# Editing a minibinder against a HEPN AbiU2-like protein

Our target is a HEPN AbiU2-like domain-containing protein from Burkholderiaceae.

Target sequence: MNAIEELLKEYRGEVNVTASSFYAWKSINSLAAHNPTLFQALQRNALSWNLIAHSLQITFFSAFGRLFDRDKRSLTARTFISKCEAAIDQFSKPAFEARRLASNHGVRPDYLDGYLPGVYEPVTADFQTLAAAITPCEAVYKTNYQPIRHKLIAHKDMATIGGKDALFAKTNIGEVEAIIEVLYQVAEVVEQLFNNGRRTNLVDHKLREEEYIRQDLESLLRKLAG

Starting minibinder: GLKFKFFMGGMTPEEADEALDEIAEEMDKKDRKLFKKLIKEYKKLKNDEDADEKANKILQQLKTLVERLAKRQGEDDEDILWFLLYFFQLLLII

The two are predicted to dock like this:
């Protein structure tokens, strides 16, 4: 497997864990807050649902934190982009052609001659644009979320450590969703560059995972209420 | 306050009760009395499957009080949602 293909798979995997855990937690609680019948279904098995909600929160902060880890040897949003840029020759038209031949057992696909003239070859500025989008996300993470994760990893209960200063860390649902969206968009832009030879903008890609997760959870909760 | 309590792992029912009392203390006197009364009533009804309609009415009243508190403190729609999620998690813990 190509090194960039492996990096993209691993990065996308962390983004998916981050998004799925956050939106599952948000969906359970939002459905409950807006539907008293669904809240009472949760209440009948409150121990289980409290455990599930706590596990989703732990999973979210663990994956979210890994994507913004300070260790330069870790796979983060920053190091993912840097490693792709350092291997920019793997995004060339000849490299694209070689991968399409290899994936077809060395036999040239019928479409390839018509496709190759349109293959985009990225330049360093394309990756610098992705890095620029990540920079403000890193700043928000460091200020508002890193202290929470540090206390969560070091100790069992964020609410009981250090009095009120630990309790008043600034967080916001819209802020988290905006960061998750950028993380997803970076993966999609690199996917298009590497696997399709296409240049796209970050804003061309929309994360739709919340809708699917919410619909699935609502179906489950209505069965339990039932 | 409300924004940091996104993570409440390991909170005991006693700690959740204290958090609900803190919320009540932010309300005006009239709303605080009603809120505390409704919490007490909900605790009696929450495990009674035959009381679902009465419990639903209490939950709607509690939601209204919490929304009013958040709006009075100048929270926008996203911060009101955040506060509601926090509040309902507390109810699930008690």
């Amino acid at each position: 497997m190509n090194a960039i293909e492996e990096l993209l798979k691993e990065y996308r995997g962390e983004v998916n864990v981050t998004a799925s855990s956050f939106y599952a937690w948000k969906s359970i609680n939002s459905l409950a807050a807006h539907n008293p019948t669904l809240f009472q279904a949760l209440q009948r098995n409150a121990l289980s649902w409290n455990l599930i909600a706590h596990s989703l929160q732990i999973t979210f902060f663990s994956a979210f934190g890994r994507l913004f880890d300070r260790d330069k040897r870790s796979l983060t949003a920053r190091t993912f982009i840097s490693k792709c840029e350092a291997a920019i020759d793997q995004f060339s038209k000849p490299a694209f052609e070689a991968r399409r031949l290899a994936s077809n057992h060395g036999v040239r696909p019928d479409y390839l001659d018509g496709y190759l003239p349109g293959v985009y070859e990225p330049v360093t500025a394309d990756f610098q644009t992705l890095a620029a989008a990540i920079t403000p996300c890193e700043a928000v993470y460091k200020t508002n979320y890193q202290p929470i994760r540090h206390k969560l990893i070091a100790h069992k209960d964020m609410a009981t450590i250090g009095g009120k200063d630990a309790l008043f860390a600034k967080t916001n649902i819209g802020e988290v969703e905006a960061i998750i969206e950028v993380l997803y968009q970076v993966a999609e832009v690199v996917e298009q560059l590497f696997n399709n030879g296409r240049r796209t903008n970050l804003v061309d890609h929309k994360l739709r995972e919340e809708e699917y997760i919410r619909q699935d959870l609502e179906s489950l909760l209505r069965k339990l209420a039932g | 306050g409300l924004k940091f309590k996104f993570f409440m792992g390991g909170m005991t029912p006693e700690e959740a009760d204290e958090a609900l009392d803190e919320i009540a203390e932010e309300m005006d006197k009239k709303d605080r009395k009603l809120f505390k009364k409704l919490i007490k009533e909900y605790k009696k009804l929450k495990n009674d499957e035959d009381a679902d309609e009465k419990a639903n009415k209490i939950l709607q009243q509690l939601k209204t009080l919490v929304e009013r508190l958040a709006k009075r403190q100048g929270e926008d729609d996203e911060d009101i949602l955040w506060f509601l999620l926090y509040f309902f998690q507390l109810l699930l813990i008690i």

Every structure and every effect on binding here is computed, a judgment drawn from a model of the interface rather than a measurement.

## K5Y, F6V and Y42M

We begin with K5Y and F6V in the binder's N-terminal loop, plus Y42M in helix 2. The predicted effect is strongly negative. In the starting design, binder F6 lies against target F22, W25, F60 and F61, binder Y42 meets target F39, and binder K5 has no lasting partner. The mutant cannot be placed reliably. Lost aromatic packing is a plausible cause, but we cannot separate the edits.

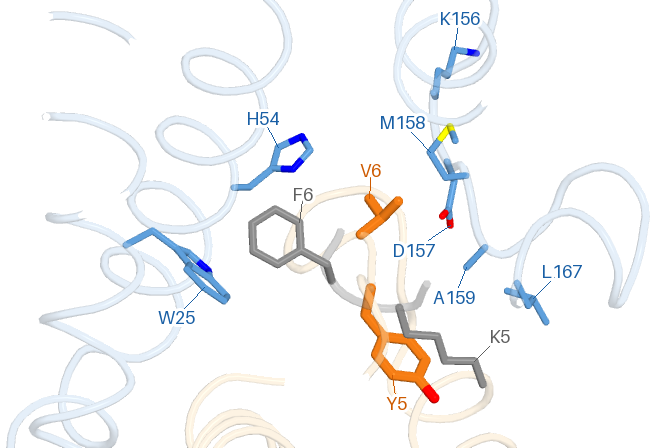
F6V and K5Y, overlaid on the earlier pose near target W25, H54 and L167, with old side chains gray, new ones orange and target residues blue. Here and below, any dashes link polar atoms that lie close in one sampled model; a bond that most other predictions lack is treated as absent in the text.

## K63L

K63L, in helix 3, is predicted to be deleterious. The lysine only grazes target A33 and H34, yet with leucine the model finds no convincing arrangement. Such light contacts do not explain the loss. The starting design remains the current lead.

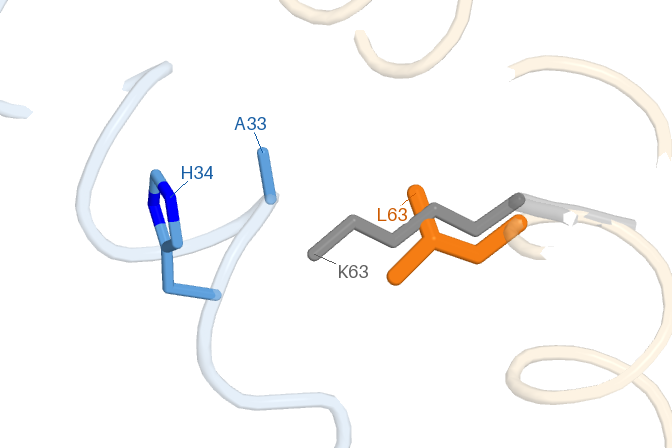
K63L beside target A33 and H34.

## G10L

Back in the N-terminal loop, G10L is predicted to be neutral. Glycine hardly reaches target H54, whereas leucine rests against both L51 and H54. Binder K5 and M8 also pick up target F168 and F61, respectively. So added contact need not mean a better design, and we leave this edit behind.

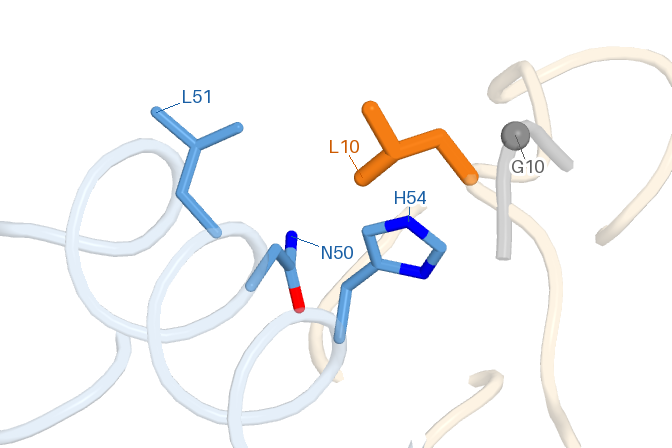
G10L with target N50, L51 and H54.

## L85M

Now take L85M, in helix 4. Its predicted effect is strongly positive. Leucine touches target N29 and S30; methionine keeps both and extends to W25 and K26, a turn away on the same target helix. Its longer, unbranched side chain probably follows that surface more easily. Elsewhere, binder L81 gains target H34, while binder N56 loses target P36. This mutant becomes the current lead.

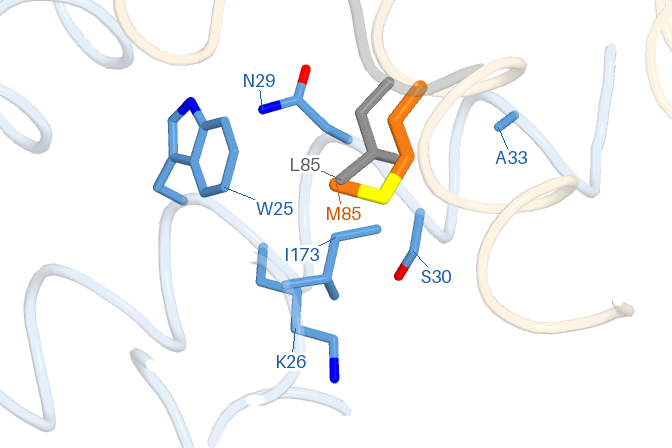
L85M among target W25, K26, N29 and S30.

## G10L on the M85 background

With M85 in place, G10L is predicted to be deleterious. Leucine again makes firmer contact with target H54, but this time misses L51. Binder W82 gains target T171, while binder F6 loses target F22 and F61. Perhaps replacing a flexible glycine pulls the loop off that aromatic patch in this background. We keep glycine.

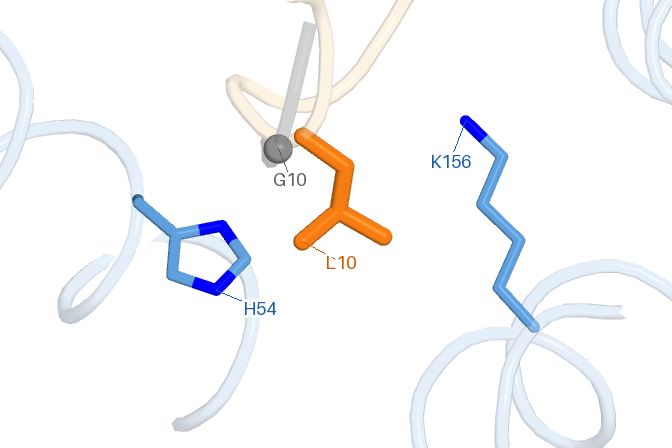
G10L near target H54 and K156.

## K46L, N56Y, M85L and Q89T

This mutant combines K46L in helix 2, N56Y in helix 3, and M85L and Q89T in helix 4. The predicted effect is large and negative. In the current lead, binder K46 meets target Q43, binder N56 hydrogen-bonds to target T37, and binder M85 and Q89 both touch target N29. Afterward, there is no trustworthy complex to inspect. Undoing L85M is a likely contributor, since we have seen that edit alone, but the others may cost something too.

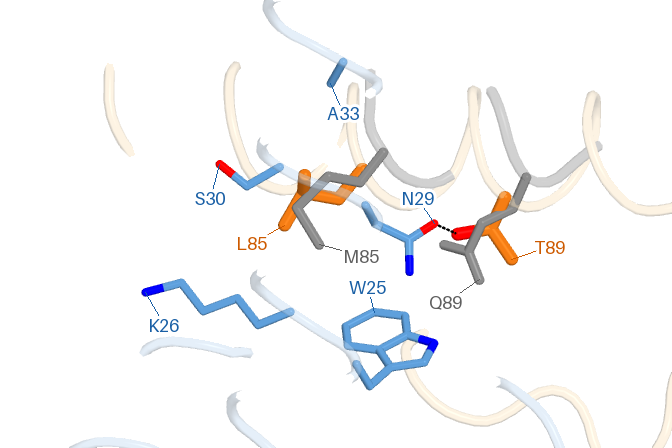
M85L and Q89T with target W25, K26, N29 and S30.

## E75A, E78L and L84I

Next come E75A, in the loop before helix 4, and E78L and L84I, within that helix. Together they are predicted to be strongly deleterious.

Yet much looks helpful. E78L removes a negative charge near target E177, and L84I turns a glancing contact with target A33 into packing. Binder F7 gains target F168, and binder E15 forms a salt bridge with target K164. Binder position 75 has no stable partner either way. Binder W82 does lose target W25, but the contacts do not readily explain so large a drop. The current lead stands.

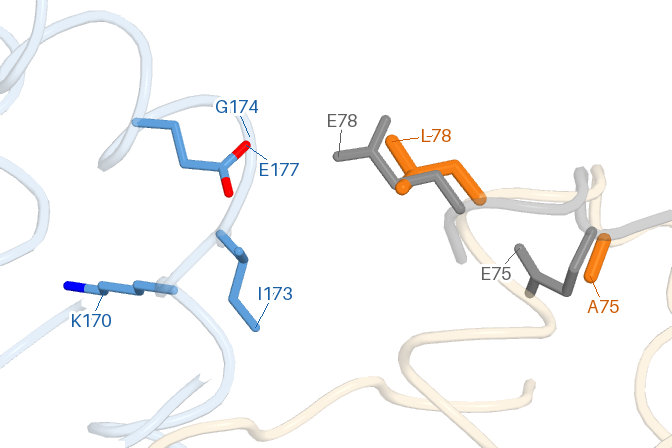
E78L and E75A with target K170, I173, G174 and E177.

## A55V, F88Y, L91R and L92V

Here A55V in helix 3 joins F88Y, L91R and L92V in helix 4, and the predicted effect is sharply negative. Binder A55 only brushes target Q40, but binder F88, L91 and L92 all gather around target F39. That last leucine also reaches target L42, Q43, A46 and N50. The mutant has no dependable placement and is dropped. Adding a hydroxyl and a charge to this hydrophobic cluster, while shortening a leucine, plausibly disrupts it.

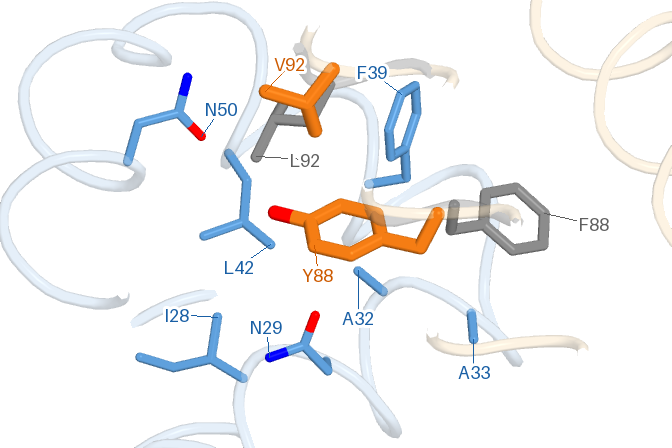
L92V and F88Y near target A33, F39, L42 and N50.

## D52S

For D52S, in helix 3, the prediction is essentially no change. Aspartate forms a salt bridge with target R44; the serine mutant instead has a backbone hydrogen bond to target Q40. Either the exchange is roughly even, or the salt bridge contributes little. We stay with D52.

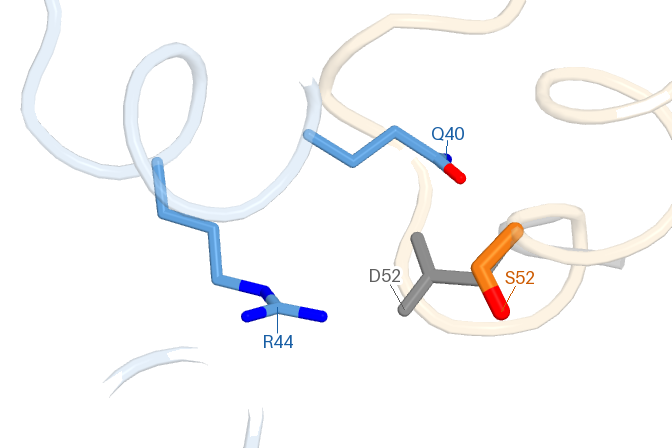
D52S beside target Q40 and R44.

## F4L, L81H, M85N and L92R

Consider F4L in the N-terminal loop with L81H, M85N and L92R in helix 4. This set is predicted to be highly deleterious. Beforehand, binder F4 skims target F168 and A169, binder L81 leans on target H34, and binder M85 and L92 cover the patches around target W25 and F39. Afterward, the model cannot settle on a complex. A short, polar asparagine and a charged arginine seem poor substitutes for that packing, although neither is tested alone. None of these edits carries forward.

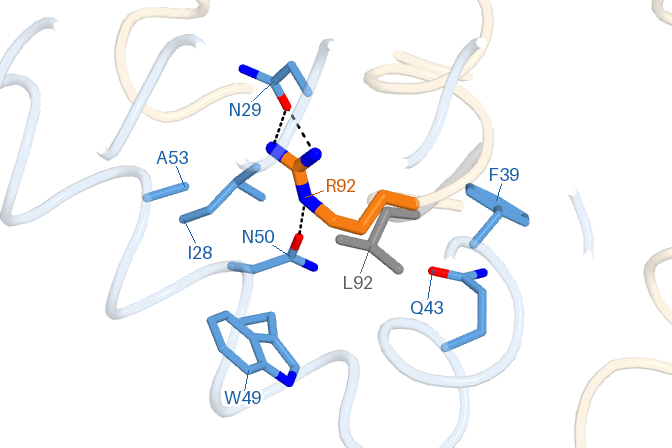
L92R with target F39, Q43, W49 and N50.

## K5D, K63H and W82E

Now we have K5D in the N-terminal loop, K63H in helix 3 and W82E in helix 4. The predicted effect is positive.

Binder W82 lies against target W25, K26 and I173. Glutamate instead meets target N172 and I173 and hydrogen-bonds to the I173 backbone, a natural role for a carboxylate near an exposed amide. Binder H63 hydrogen-bonds to the backbone of target A33, which lysine only grazes and to which a leucine side chain could offer no such bond. Meanwhile, K5D gives up a salt bridge with target D165, and binder F6 loses target F22.

The new hydrogen bonds may outweigh those losses, but we cannot credit one edit. All three enter the current lead.

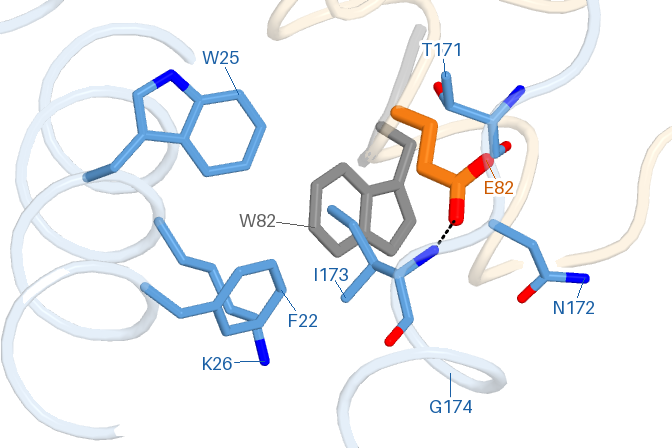
W82E among target W25, K26, N172 and I173.

## K3Y, F4K, N56M and E82D

K3Y and F4K in the N-terminal loop, N56M in helix 3 and E82D in helix 4 have a strongly negative predicted effect. Binder position 3 lets go of target F168, and position 4 of target W25 and T171. Binder M56 touches target P36, T37 and Q40, but lacks asparagine's hydrogen bonds to the latter two. Binder D82 still touches target I173 but loses the backbone bond, perhaps because aspartate is too short.

The binder also shifts, and its L59 leaves target P36. Any of these losses could matter, and we retain the current lead.

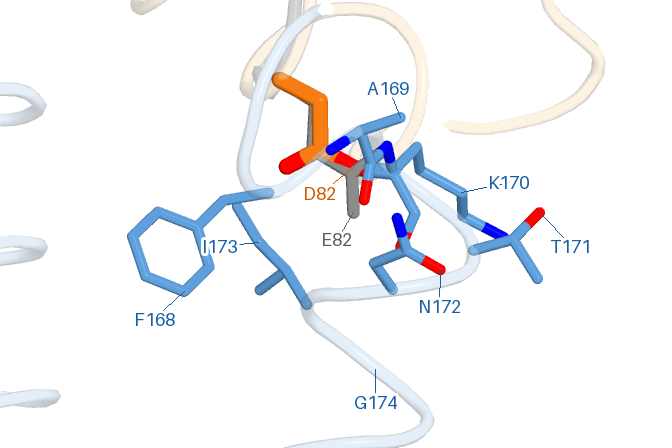
E82D near target T171, N172, I173 and G174.

## D5S, F6I and Q61K

The loop edits D5S and F6I, with Q61K in helix 3, are predicted to be neutral. Binder S5 brushes target F168 and T171, where aspartate has no regular partner. F6I keeps target W25 and trades T171 for I173, while binder position 61 has no stable contact before or after. The binder repositions, and its F7 gains target W25. Isoleucine seems tolerable at position 6, but the current lead is unchanged.

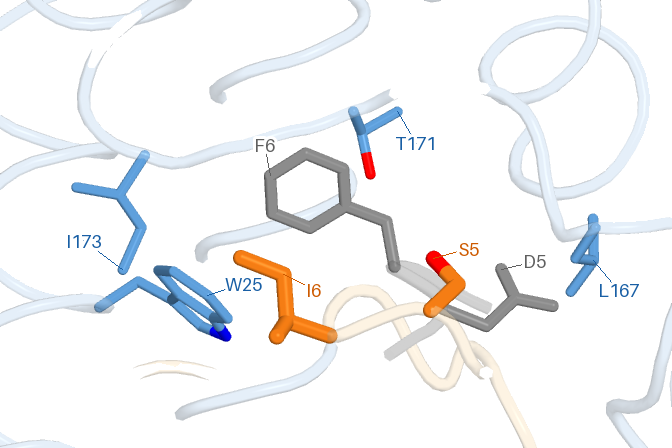
F6I and D5S near target W25, T171 and I173, with the old binder overlaid on the new pose.

## D5S, F6I, M8I and D76S

D5S and F6I appear again, now with M8I in the same loop and D76S in the loop before helix 4. This combination is predicted to be beneficial.

Binder I6 again sits against target W25 and I173, and binder S5 lightly touches target I148, I161 and T171. Binder F7 gains target F22, W25 and T171, suggesting that its ring is better seated on the aromatic patch. Yet binder position 8 only grazes target Q57 with either side chain, and position 76 has no lasting contact.

M8I or D76S may act indirectly, or Q61K may mask a benefit in the previous mutant. The contacts cannot tell us which. All four edits join the current lead.

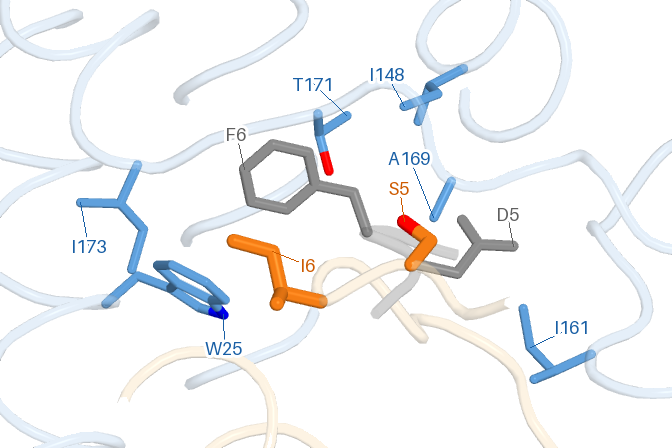
F6I and D5S near target W25, I148, I161, T171 and I173, with the old binder overlaid on the new pose.

## L59D, L81M, M85L and L92G

L59D in helix 3 comes with L81M, M85L and L92G in helix 4. Their predicted effect is strongly negative. Binder L59 covers target P36, F39 and Q40, so aspartate would bring charge to a largely nonpolar surface. L92G removes another side chain from target F39, and M85L reverses the earlier gain beside target W25. Binder L81 has only faint contacts to lose. No reliable complex emerges, probably because packing suffers in several places, and the edits are discarded.

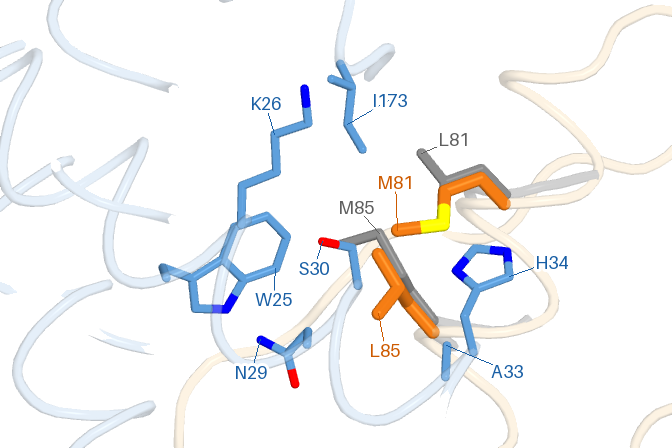
M85L and L81M, overlaid on the earlier pose near target W25, N29, S30 and H34.

## The resulting design and its interface

The best design is the current lead that emerges from D5S, F6I, M8I and D76S. Relative to the start, it carries K5S, F6I, M8I, K63H, D76S, W82E and L85M. The overall predicted effect is strongly positive, and the interface is modelled with confidence.

Final sequence: GLKFSIFIGGMTPEEADEALDEIAEEMDKKDRKLFKKLIKEYKKLKNDEDADEKANKILQQLHTLVERLAKRQGESDEDILEFLMYFFQLLLII

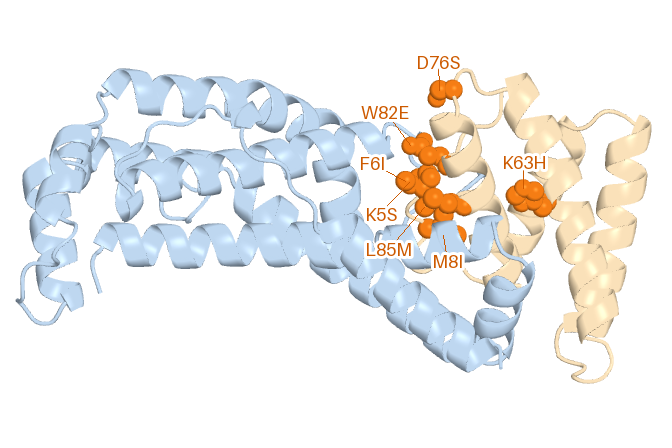
The whole final complex, with the target pale blue, the binder pale orange and side chains that differ from the start as orange spheres.

So what does this target want? The predictions most clearly favor methionine over leucine at binder position 85, lying across target W25, N29, S30 and I173. That is the only gain traced to a single edit.

The combined edits suggest keeping hydrophobic side chains on either side of it: binder L59, F88, L91 and L92, with Y42, around target F39, and binder I6 and an aromatic F7 around target W25. The favored design also has polar groups with the reach to hydrogen-bond: binder N56 to target T37 and Q40, binder H63 to the backbone of target A33, and binder E82 to that of target I173. Binder position 52 accepts serine as well as aspartate.

The predictions disfavor leucine at binder position 63 and offer no reason to put it at position 10. They also disfavor combinations that shrink or charge the side chains around target F39, or that give up those hydrogen bonds along with the N-terminal loop's packing.